The target was a DUF3263 domain-containing protein from Nocardiaceae: MNATQKMIIDFEARHFTHRGDKEAAIAETFDMTPTRYYALLADALDEQSVLAYSPVLVNRLRRIRDRRVQARALRRAG

The starting antibody Fv, numbered sequentially along each chain, was: VH: EVQLVESGGGLVQPGGSLRLSCAASGFTSITKPMNWVRQAPGKGLEWVSWIMWYLKTIYYADSVKGRFTISRDNAKNSLSLQMNSLRDEDTAVYYCARIVFRDIYLLMNVWGQGTTVTVSS VL: DIQMTQSPSSVSASVGDRVTITCRASQGIDDYLAWYQQKPGKAPKFLIYAGHHLASGVPSRFSGSGSGTDFTLTISSLQPEDFATYYCLQLEPPGQTFGGGTKVEIK

The two are predicted to dock like this:
């Protein structure tokens, strides 16, 4: 697990206030596009060291990702 | 313009205490990892402590653990280093630095000019 | 605990010379290695990240290479403004480790 992965996982644990959206906070915090941020998050979720760092959160995020993959597959099949 | 300005250095006796401050301008400091790095006279750079955003994760060099405490003051947009039980080997210029992301890598892109701490009888 | 061994500790060189500085990590650090330049009385300046990527505004005469444990900074043709001390840095949790520095002096 690298430092950026750790910081992304810590960021996913935070609750966002009403004053801004997550994408603006990503740009300010990580100096990157939301597209790049979510690509790095997706890669981090498959790392065993990241799972070991934050098991409850990572398992929750994996379930959200898997539900999105399943929903896309059902739309293509229908 | 992004700037960091350290203050609070001075002369102190062994066993004494000092509190360093780092005032940030041009960015919101709580959104960035922030760093203290020191340099003893005629010596190289030595990492002291870093704080991730939102105070969730803090790290210290072994040489300062239990004696130094890093903290933030969001109202003042500043970083602090409380230094207790000071020793002769803590004599150095103390820099604060902002850490930013370049993809998966971290780098210190802005440094202050430093504040000098002298620990001497 | 990662140790960074930087060599040489100093080098005397003339304008136009090729200068090579090495840094060795005590264990593998992939490419999580940066280089910093420091002039007397000034704070360090960021130079290279990921072992080889130049920071914005850094001249192309600077190059970095290496991964794993062995890293190299090269100045292909030394210029007057390049006389400084250079540091490698490993920047990964839980800590950070600087090399001991290499002072590049005018011959």
């Amino acid at each position: 697990m690298n430092a950026t992965q750790k910081m992304i996982i810590d960021f996913e644990a935070r609750h966002f206030t009403h004053r801004g959206d997550k994408e603006a906070a990503i740009a300010e915090t990580f100096d990157m596009t939301p597209t790049r941020y979510y690509a790095l998050l997706a890669d981090a979720l498959d790392e065993q060291s990241v799972l070991a760092y934050s098991p409850v959160l990572v398992n929750r995020l994996r379930r959200i990702r898997d539900r999105r993959v399943q929903a896309r597959a059902l739309r293509r099949a229908g | 313009e992004v700037q960091l300005v350290e203050s609070g250095g001075g002369l102190v006796q062994p066993g004494g205490s000092l509190r360093l401050s780092c005032a940030a301008s041009g960015f919101t400091s709580i959104t960035k990892p922030m760093n203290w790095v020191r340099q003893a006279p005629g010596k190289g750079l030595e990492w002291v402590s870093w704080i991730m955003w939102y105070l969730k994760t803090i790290y210290y060099a072994d040489s300062v653990k239990g004696r130094f405490t890093i903290s933030r003051d969001n109202a003042k947009n500043s970083l602090s280093l409380q230094m207790n039980s000071l020793r002769d080997e803590d004599t150095a210029v103390y820099y604060c630095a902002r850490i930013v992301f370049r993809d998966i890598y971290l780098l210190m892109n802005v440094w202050g000019q430093g504040t000098t701490v002298t620990v001497s009888s | 605990d990662i140790q960074m061994t930087q060599s040489p500790s100093s080098v005397s060189a003339s304008v136009g010379d090729r200068v090579t500085i090495t840094c060795r990590a005590s264990q593998g650090i992939d490419d999580y290695l940066a280089w910093y330049q420091q002039k007397p009385g000034k704070a360090p300046k960021f130079l290279i990240y990921a072992g080889h990527h130049l920071a914005s505004g850094v001249p192309s005469r600077f190059s970095g290479s290496g991964s794993g444990t062995d890293f190299t900074l090269t100045i292909s043709s030394l210029q007057p403004e390049d006389f400084a001390t250079y540091y490698c840095l490993q920047l990964e949790p839980p800590g950070q480790t600087f090399g001991g520095g290499t002072k590049v002096e005018i011959k």

Every structure here, and every gain, loss or tie in binding, was computed rather than measured.

## Round 1: H:Thr57, L:Pro93 and L:Pro94

With H:Thr57Lys, L:Pro93Ser and L:Pro94Leu, computed binding went up sharply. (H: and L: mark the heavy and light chains; target residues have no prefix.) L:Pro94 had made no steady contact, whereas leucine lay against Ala3 and Lys6. H:Thr57 had only grazed Lys6 and Asp10, and the longer, positive lysine settled against the acidic Asp10. L:Ser93 kept little of the proline's contact with Ala3.

Elsewhere, H:Ser29 and H:Lys32 gained hydrogen bonds to Glu28, although some packing on Ala3, Met7 and Arg14 was lost. No single substitution could take the credit, and all three went forward as the reference, the best design so far.

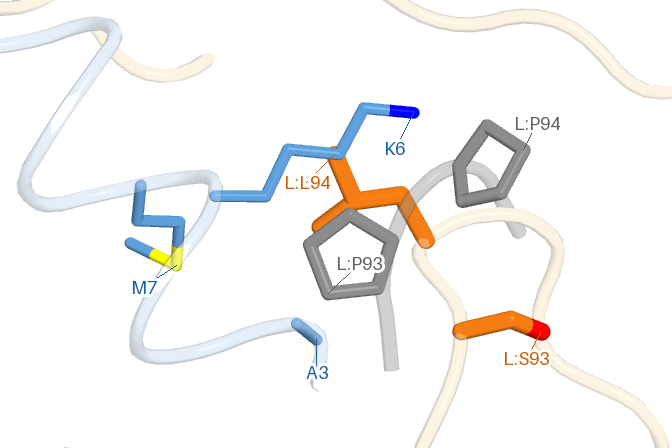
L:Pro94Leu and L:Pro93Ser, with the old binder laid onto the new pose, old side chains gray, new ones orange, and target Ala3, Lys6 and Met7 blue. Dashes in these pictures mark polar contacts in a single prediction; the discussion ignores those that don't recur across predictions.

## Round 2: H:Thr31 and H:Ile104

H:Thr31Val with H:Ile104Glu was predicted to bind much worse than the reference. Valine still touched Glu28 but had no hydroxyl to keep threonine's hydrogen bond. The glutamate preserved isoleucine's contacts with Thr4 and Leu40 and formed a salt bridge with Arg36. However, H:Asp103 lost its own bridge to that arginine, so the design may merely have traded partners while putting a charge beside the nonpolar Leu40.

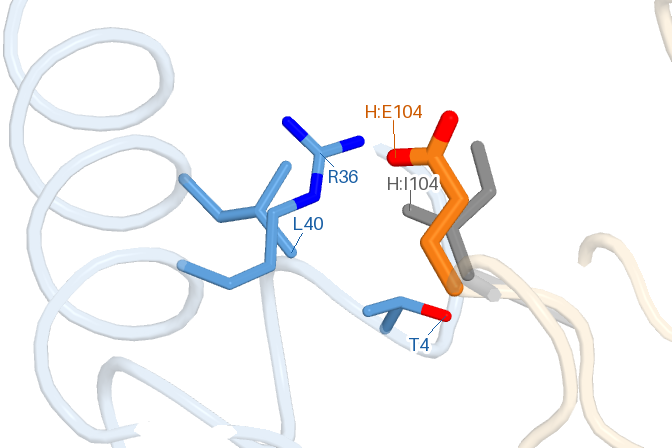
H:Ile104Glu beside target Thr4, Arg36 and Leu40.

## Round 3: H:Tyr54, L:Tyr32 and L:Leu94

Next came H:Tyr54Arg, L:Tyr32Leu and L:Leu94Asp, which came out far behind in the prediction. Arginine paired with Glu28 but gave up the tyrosine's packing against Phe11. L:Leu32 stayed on Asn2 without the hydrogen bond, and the short, charged L:Asp94 left Ala3 and scarcely reached Lys6. Complementary charges apparently could not make up for the lost fit.

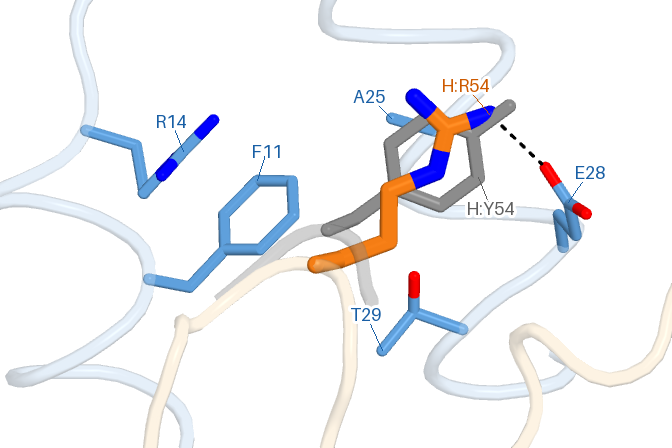
H:Tyr54Arg among target Phe11, Arg14, Ala25 and Glu28.

## Round 4: H:Thr28, H:Tyr54 and H:Phe101

Computed binding fell steeply with H:Thr28Asn, H:Tyr54Arg and H:Phe101Leu. The variant could not be placed reliably, leaving only the old contacts as clues. H:Thr28 had no lasting partner, but H:Phe101 had nestled among Thr4, Met7, Thr29 and Phe30, its backbone bonded to Asp31. Leucine may have filled that space poorly, though the H:Tyr54 ring was gone too.

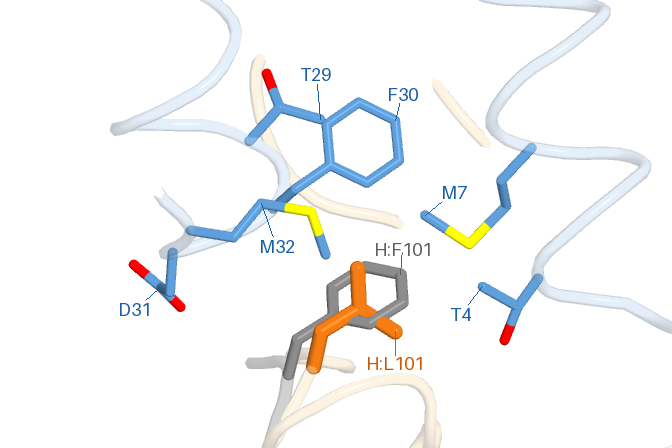
H:Phe101Leu with target Thr4, Met7, Thr29 and Phe30.

## Round 5: H:Tyr54 and L:Glu92

Pairing H:Tyr54Arg with L:Glu92Tyr was predicted to be harmless, but no real help. Arginine again exchanged ring packing for a salt bridge to Glu28, keeping its backbone bond to Arg14. L:Tyr92, like the glutamate, leaned on Asn2 and bonded backbone to backbone with Ala3. So arginine was tolerated in this company, which cast suspicion on its partners in rounds 3 and 4. The reference stayed unchanged.

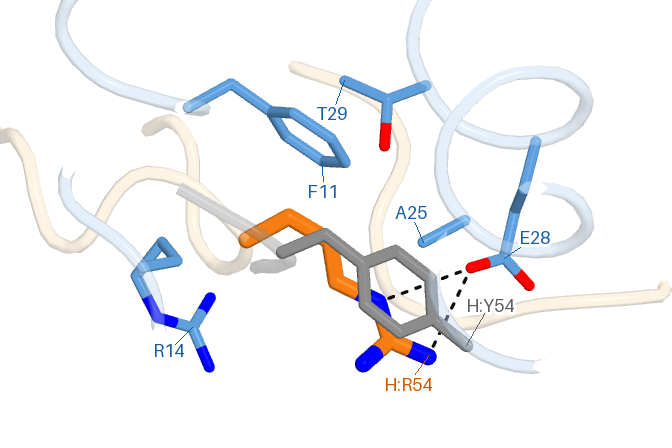
H:Tyr54Arg near target Phe11, Arg14 and Glu28.

## Round 6: H:Tyr54, H:Leu55 and L:Leu94

H:Tyr54Ser, H:Leu55Gly and L:Leu94Ile together sent computed binding far down. The tyrosine had covered Phe11, Ala25 and Glu28, and H:Leu55 had covered Met7, Asp10 and Phe11. Neither small replacement held on to the target, and new packing by H:Trp53 did not compensate. Since L:Ile94 kept leucine's contacts, the stripped heavy-chain loop was the likelier cause.

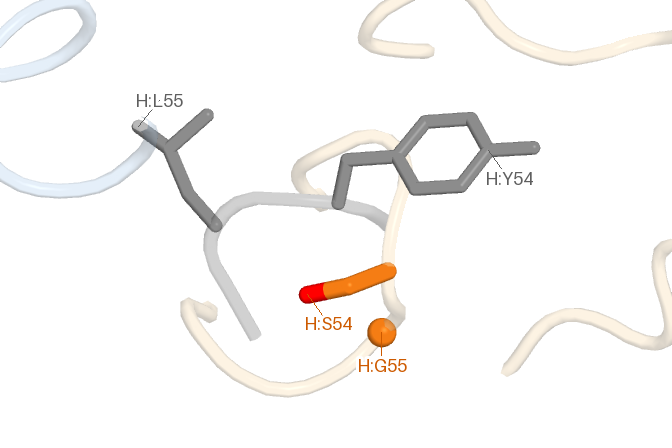
H:Tyr54Ser and H:Leu55Gly, with the old binder laid onto the new pose and no target residue close enough to draw.

## Round 7: H:Leu55, L:Leu91 and L:Ser93

The combination of H:Leu55Lys, L:Leu91Asp and L:Ser93Gly was predicted to be very harmful. Lysine abandoned the hydrophobic Met7 and Phe11 and only brushed Asp10. The light-chain positions, previously marginal, gained backbone hydrogen bonds, L:Asp91 to Ala3 and L:Gly93 to Lys6. But the antibody shifted, and the first heavy-chain loop lost hydrogen bonds to Glu28, so the damage may have been widespread.

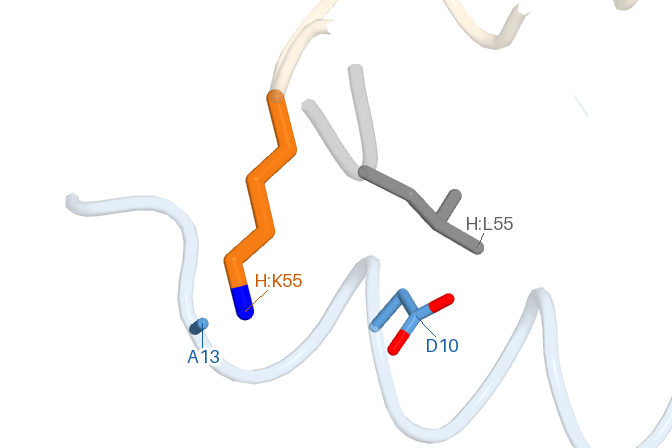
H:Leu55Lys near target Asp10 and Ala13, with the old binder laid onto the new pose.

## Round 8: H:Pro33, H:Phe101 and L:Leu94

A variant carrying H:Pro33Thr, H:Phe101Asp and L:Leu94Gly was predicted to bind far worse. Its position on the target was too uncertain to read contacts from. It had given up a proline on Thr29 and a leucine on Ala3 and Lys6, and it offered a carboxylate to the largely nonpolar site of H:Phe101. Any of these could have hurt.

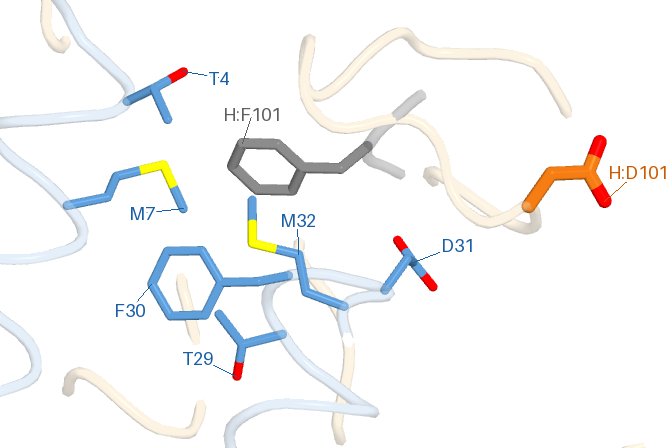
H:Phe101Asp laid onto the earlier design's pose, near target Thr4, Met7, Thr29 and Phe30.

## Round 9: H:Phe101 and L:Tyr32

The prediction put H:Phe101Ser with L:Tyr32Phe far behind the reference. Again, no trustworthy complex emerged. Serine was presumably too small and polar to replace a ring against Met7 and Phe30, while the light-chain substitution removed just a hydroxyl from a residue that had hydrogen-bonded to Asn2.

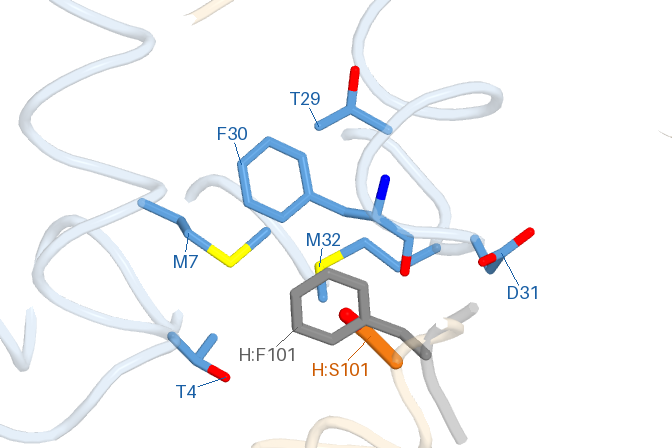
H:Phe101Ser beside target Thr4, Met7, Thr29 and Phe30.

## Round 10: H:Lys32 and H:Pro33

After H:Lys32Thr and H:Pro33Leu, computed binding went down. The lysine had hydrogen-bonded with Glu28 and formed a salt bridge with Asp31, whereas threonine merely rested on Glu28. Leucine touched Met7 in place of proline's Thr29. Although H:Tyr54 gained a hydrogen bond to Glu28, H:Phe101 lost its backbone bond to Asp31. This acidic patch seemed better served by a long, positive side chain.

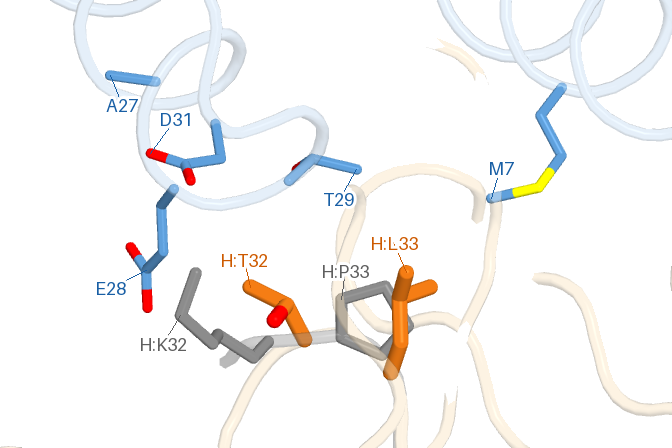
H:Lys32Thr and H:Pro33Leu with target Met7, Glu28, Thr29 and Asp31.

## Round 11: H:Leu55, H:Phe101 and H:Ile104

H:Leu55Ile, H:Phe101Ile and H:Ile104Pro were predicted to be strongly harmful as a set. With no dependable structure, chemistry offered only suggestions. Proline lacks a backbone amide hydrogen, which might have cost the bond that H:Ile104 made to Thr4. The isoleucines kept their positions hydrophobic but changed the shapes presented to Met7.

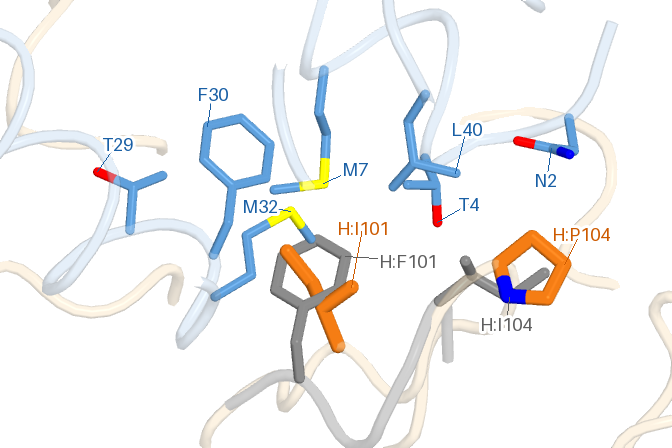
H:Phe101Ile and H:Ile104Pro near target Thr4, Met7, Phe30 and Leu40.

## Round 12: H:Phe101 and H:Ile104

For H:Phe101Leu plus H:Ile104Trp, computed binding dropped a long way. The new contacts could not be established. Both original residues had met Thr4, and the isoleucine had also lain against Leu40. Shrinking one while enlarging the other may have spoiled a fit that needed more than hydrophobicity.

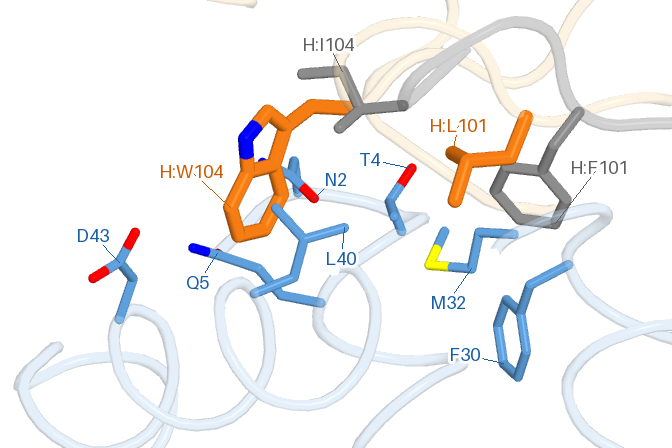
H:Phe101Leu and H:Ile104Trp beside target Thr4, Phe30 and Leu40.

## Round 13: H:Tyr54, H:Lys57 and L:Tyr32

With H:Tyr54Lys, H:Lys57Arg and L:Tyr32Asn, the design came out far behind in the prediction. H:Lys54 formed a salt bridge with Glu28, and H:Arg57 formed one with Asp10 and hydrogen-bonded to the target's Tyr53. Yet each also sat near a positive residue, Arg14 and Lys6 respectively. Packing by H:Tyr54 was gone, and L:Asn32 hardly reached Asn2. Repulsion and lost packing plausibly outweighed the bridges.

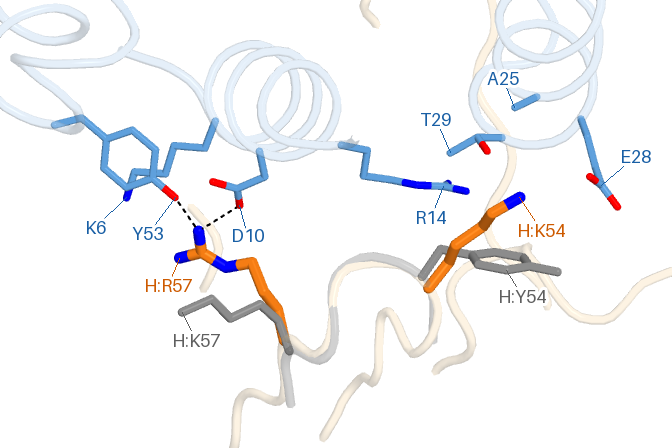
H:Tyr54Lys and H:Lys57Arg near target Lys6, Asp10, Arg14 and Glu28, with the old binder laid onto the new pose.

## Round 14: H:Tyr54, H:Leu55 and L:Ser93

Much worse binding was predicted for H:Tyr54Met, H:Leu55Gly and L:Ser93Phe. No reliable placement was available to explain it. As in round 6, both heavy-chain residues covering Phe11 had been replaced, and a flexible methionine beside a glycine may have been a poor substitute. The effect of a bulky ring where serine had skimmed Ala3 remained unknown.

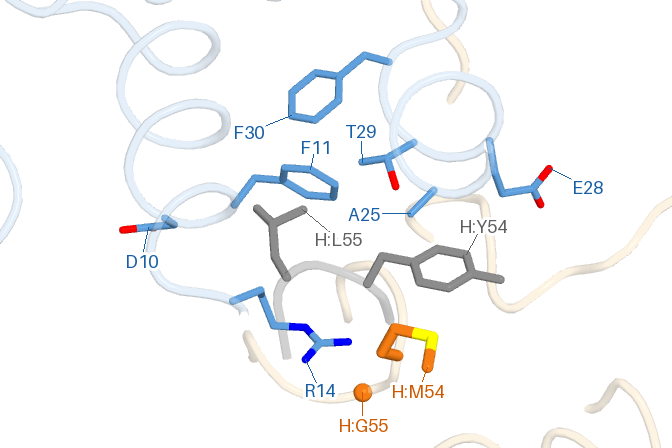
H:Tyr54Met and H:Leu55Gly laid onto the earlier design's pose, near target Asp10, Phe11, Arg14 and Glu28.

## Round 15: H:Leu55 and L:Tyr32

H:Leu55Trp and L:Tyr32Gln brought computed binding down heavily. Tryptophan retained Asp10 and Phe11 but, despite its size, lost leucine's contact with Met7. Glutamine made only glancing contact with Asn2, where tyrosine had packed and hydrogen-bonded. H:Ser29 and H:Lys32 also lost bonds to Glu28, suggesting a poorer fit beyond the substituted sites.

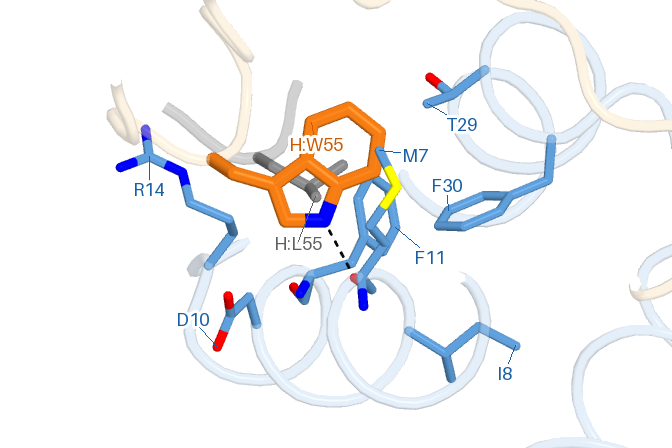
H:Leu55Trp among target Met7, Asp10 and Phe11.

## Round 16: L:Tyr32 and L:Glu92

L:Tyr32Phe with L:Glu92Tyr was predicted to bind better, and became the reference. Phenylalanine gave up the hydrogen bond to Asn2 but kept a ring against it. L:Tyr92 preserved the packing on Asn2 and the backbone bond with Ala3. No contact was added, so the contacts did not explain the gain. The result did suggest that H:Phe101Ser had been the main problem in round 9.

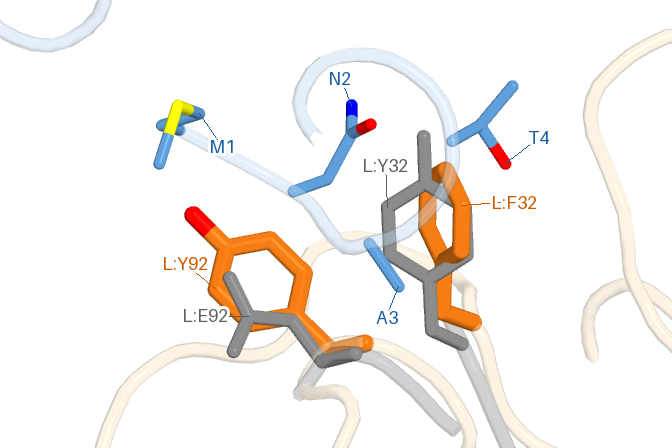
L:Glu92Tyr and L:Tyr32Phe beside target Met1, Asn2, Ala3 and Thr4.

## What the predictions favored

The best design came from round 16 and carried H:Thr57Lys, L:Tyr32Phe, L:Glu92Tyr, L:Pro93Ser and L:Pro94Leu. It was predicted to bind far better than the start, with a confidently modelled interface.

Its sequence was: VH: EVQLVESGGGLVQPGGSLRLSCAASGFTSITKPMNWVRQAPGKGLEWVSWIMWYLKKIYYADSVKGRFTISRDNAKNSLSLQMNSLRDEDTAVYYCARIVFRDIYLLMNVWGQGTTVTVSS VL: DIQMTQSPSSVSASVGDRVTITCRASQGIDDFLAWYQQKPGKAPKFLIYAGHHLASGVPSRFSGSGSGTDFTLTISSLQPEDFATYYCLQLYSLGQTFGGGTKVEIK

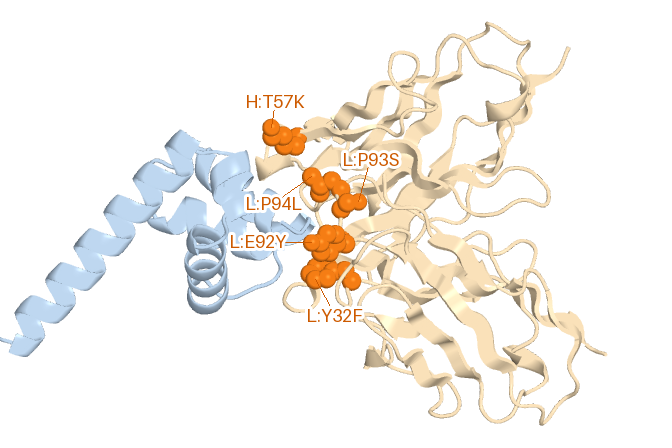
The whole final complex, with the target pale blue, the binder pale orange and side chains that differ from the start as orange spheres.

Because substitutions always came in groups, the lessons for individual positions were inferences. The predictions favored a hydrophobic center around Met7 and Phe11, built from the ring of H:Phe101 and the mid-sized H:Leu55, with support from H:Trp50, H:Met52 and H:Leu106. H:Tyr54 extended that surface, although arginine was tolerated there once, and the nonpolar H:Ile104 covered Leu40.

Around this center, they favored well-placed polar partners: the H:Thr31 hydroxyl for Glu28, the positive H:Lys32 for Glu28 and Asp31, H:Lys57 beside Asp10, and the acidic H:Asp103 for Arg36. On the light chain, they favored the aromatic L:Phe32 and L:Tyr92 against Asn2, and the aliphatic L:Leu94 over Ala3, Lys6 and Met7.

The clearest things to avoid were replacing H:Phe101 or H:Leu55 and removing the ring at L:32, since every variant that did so fell far behind in the prediction. Extra salt bridges were no shortcut either: designs that gained one while losing packing or an existing bridge were never predicted to bind better.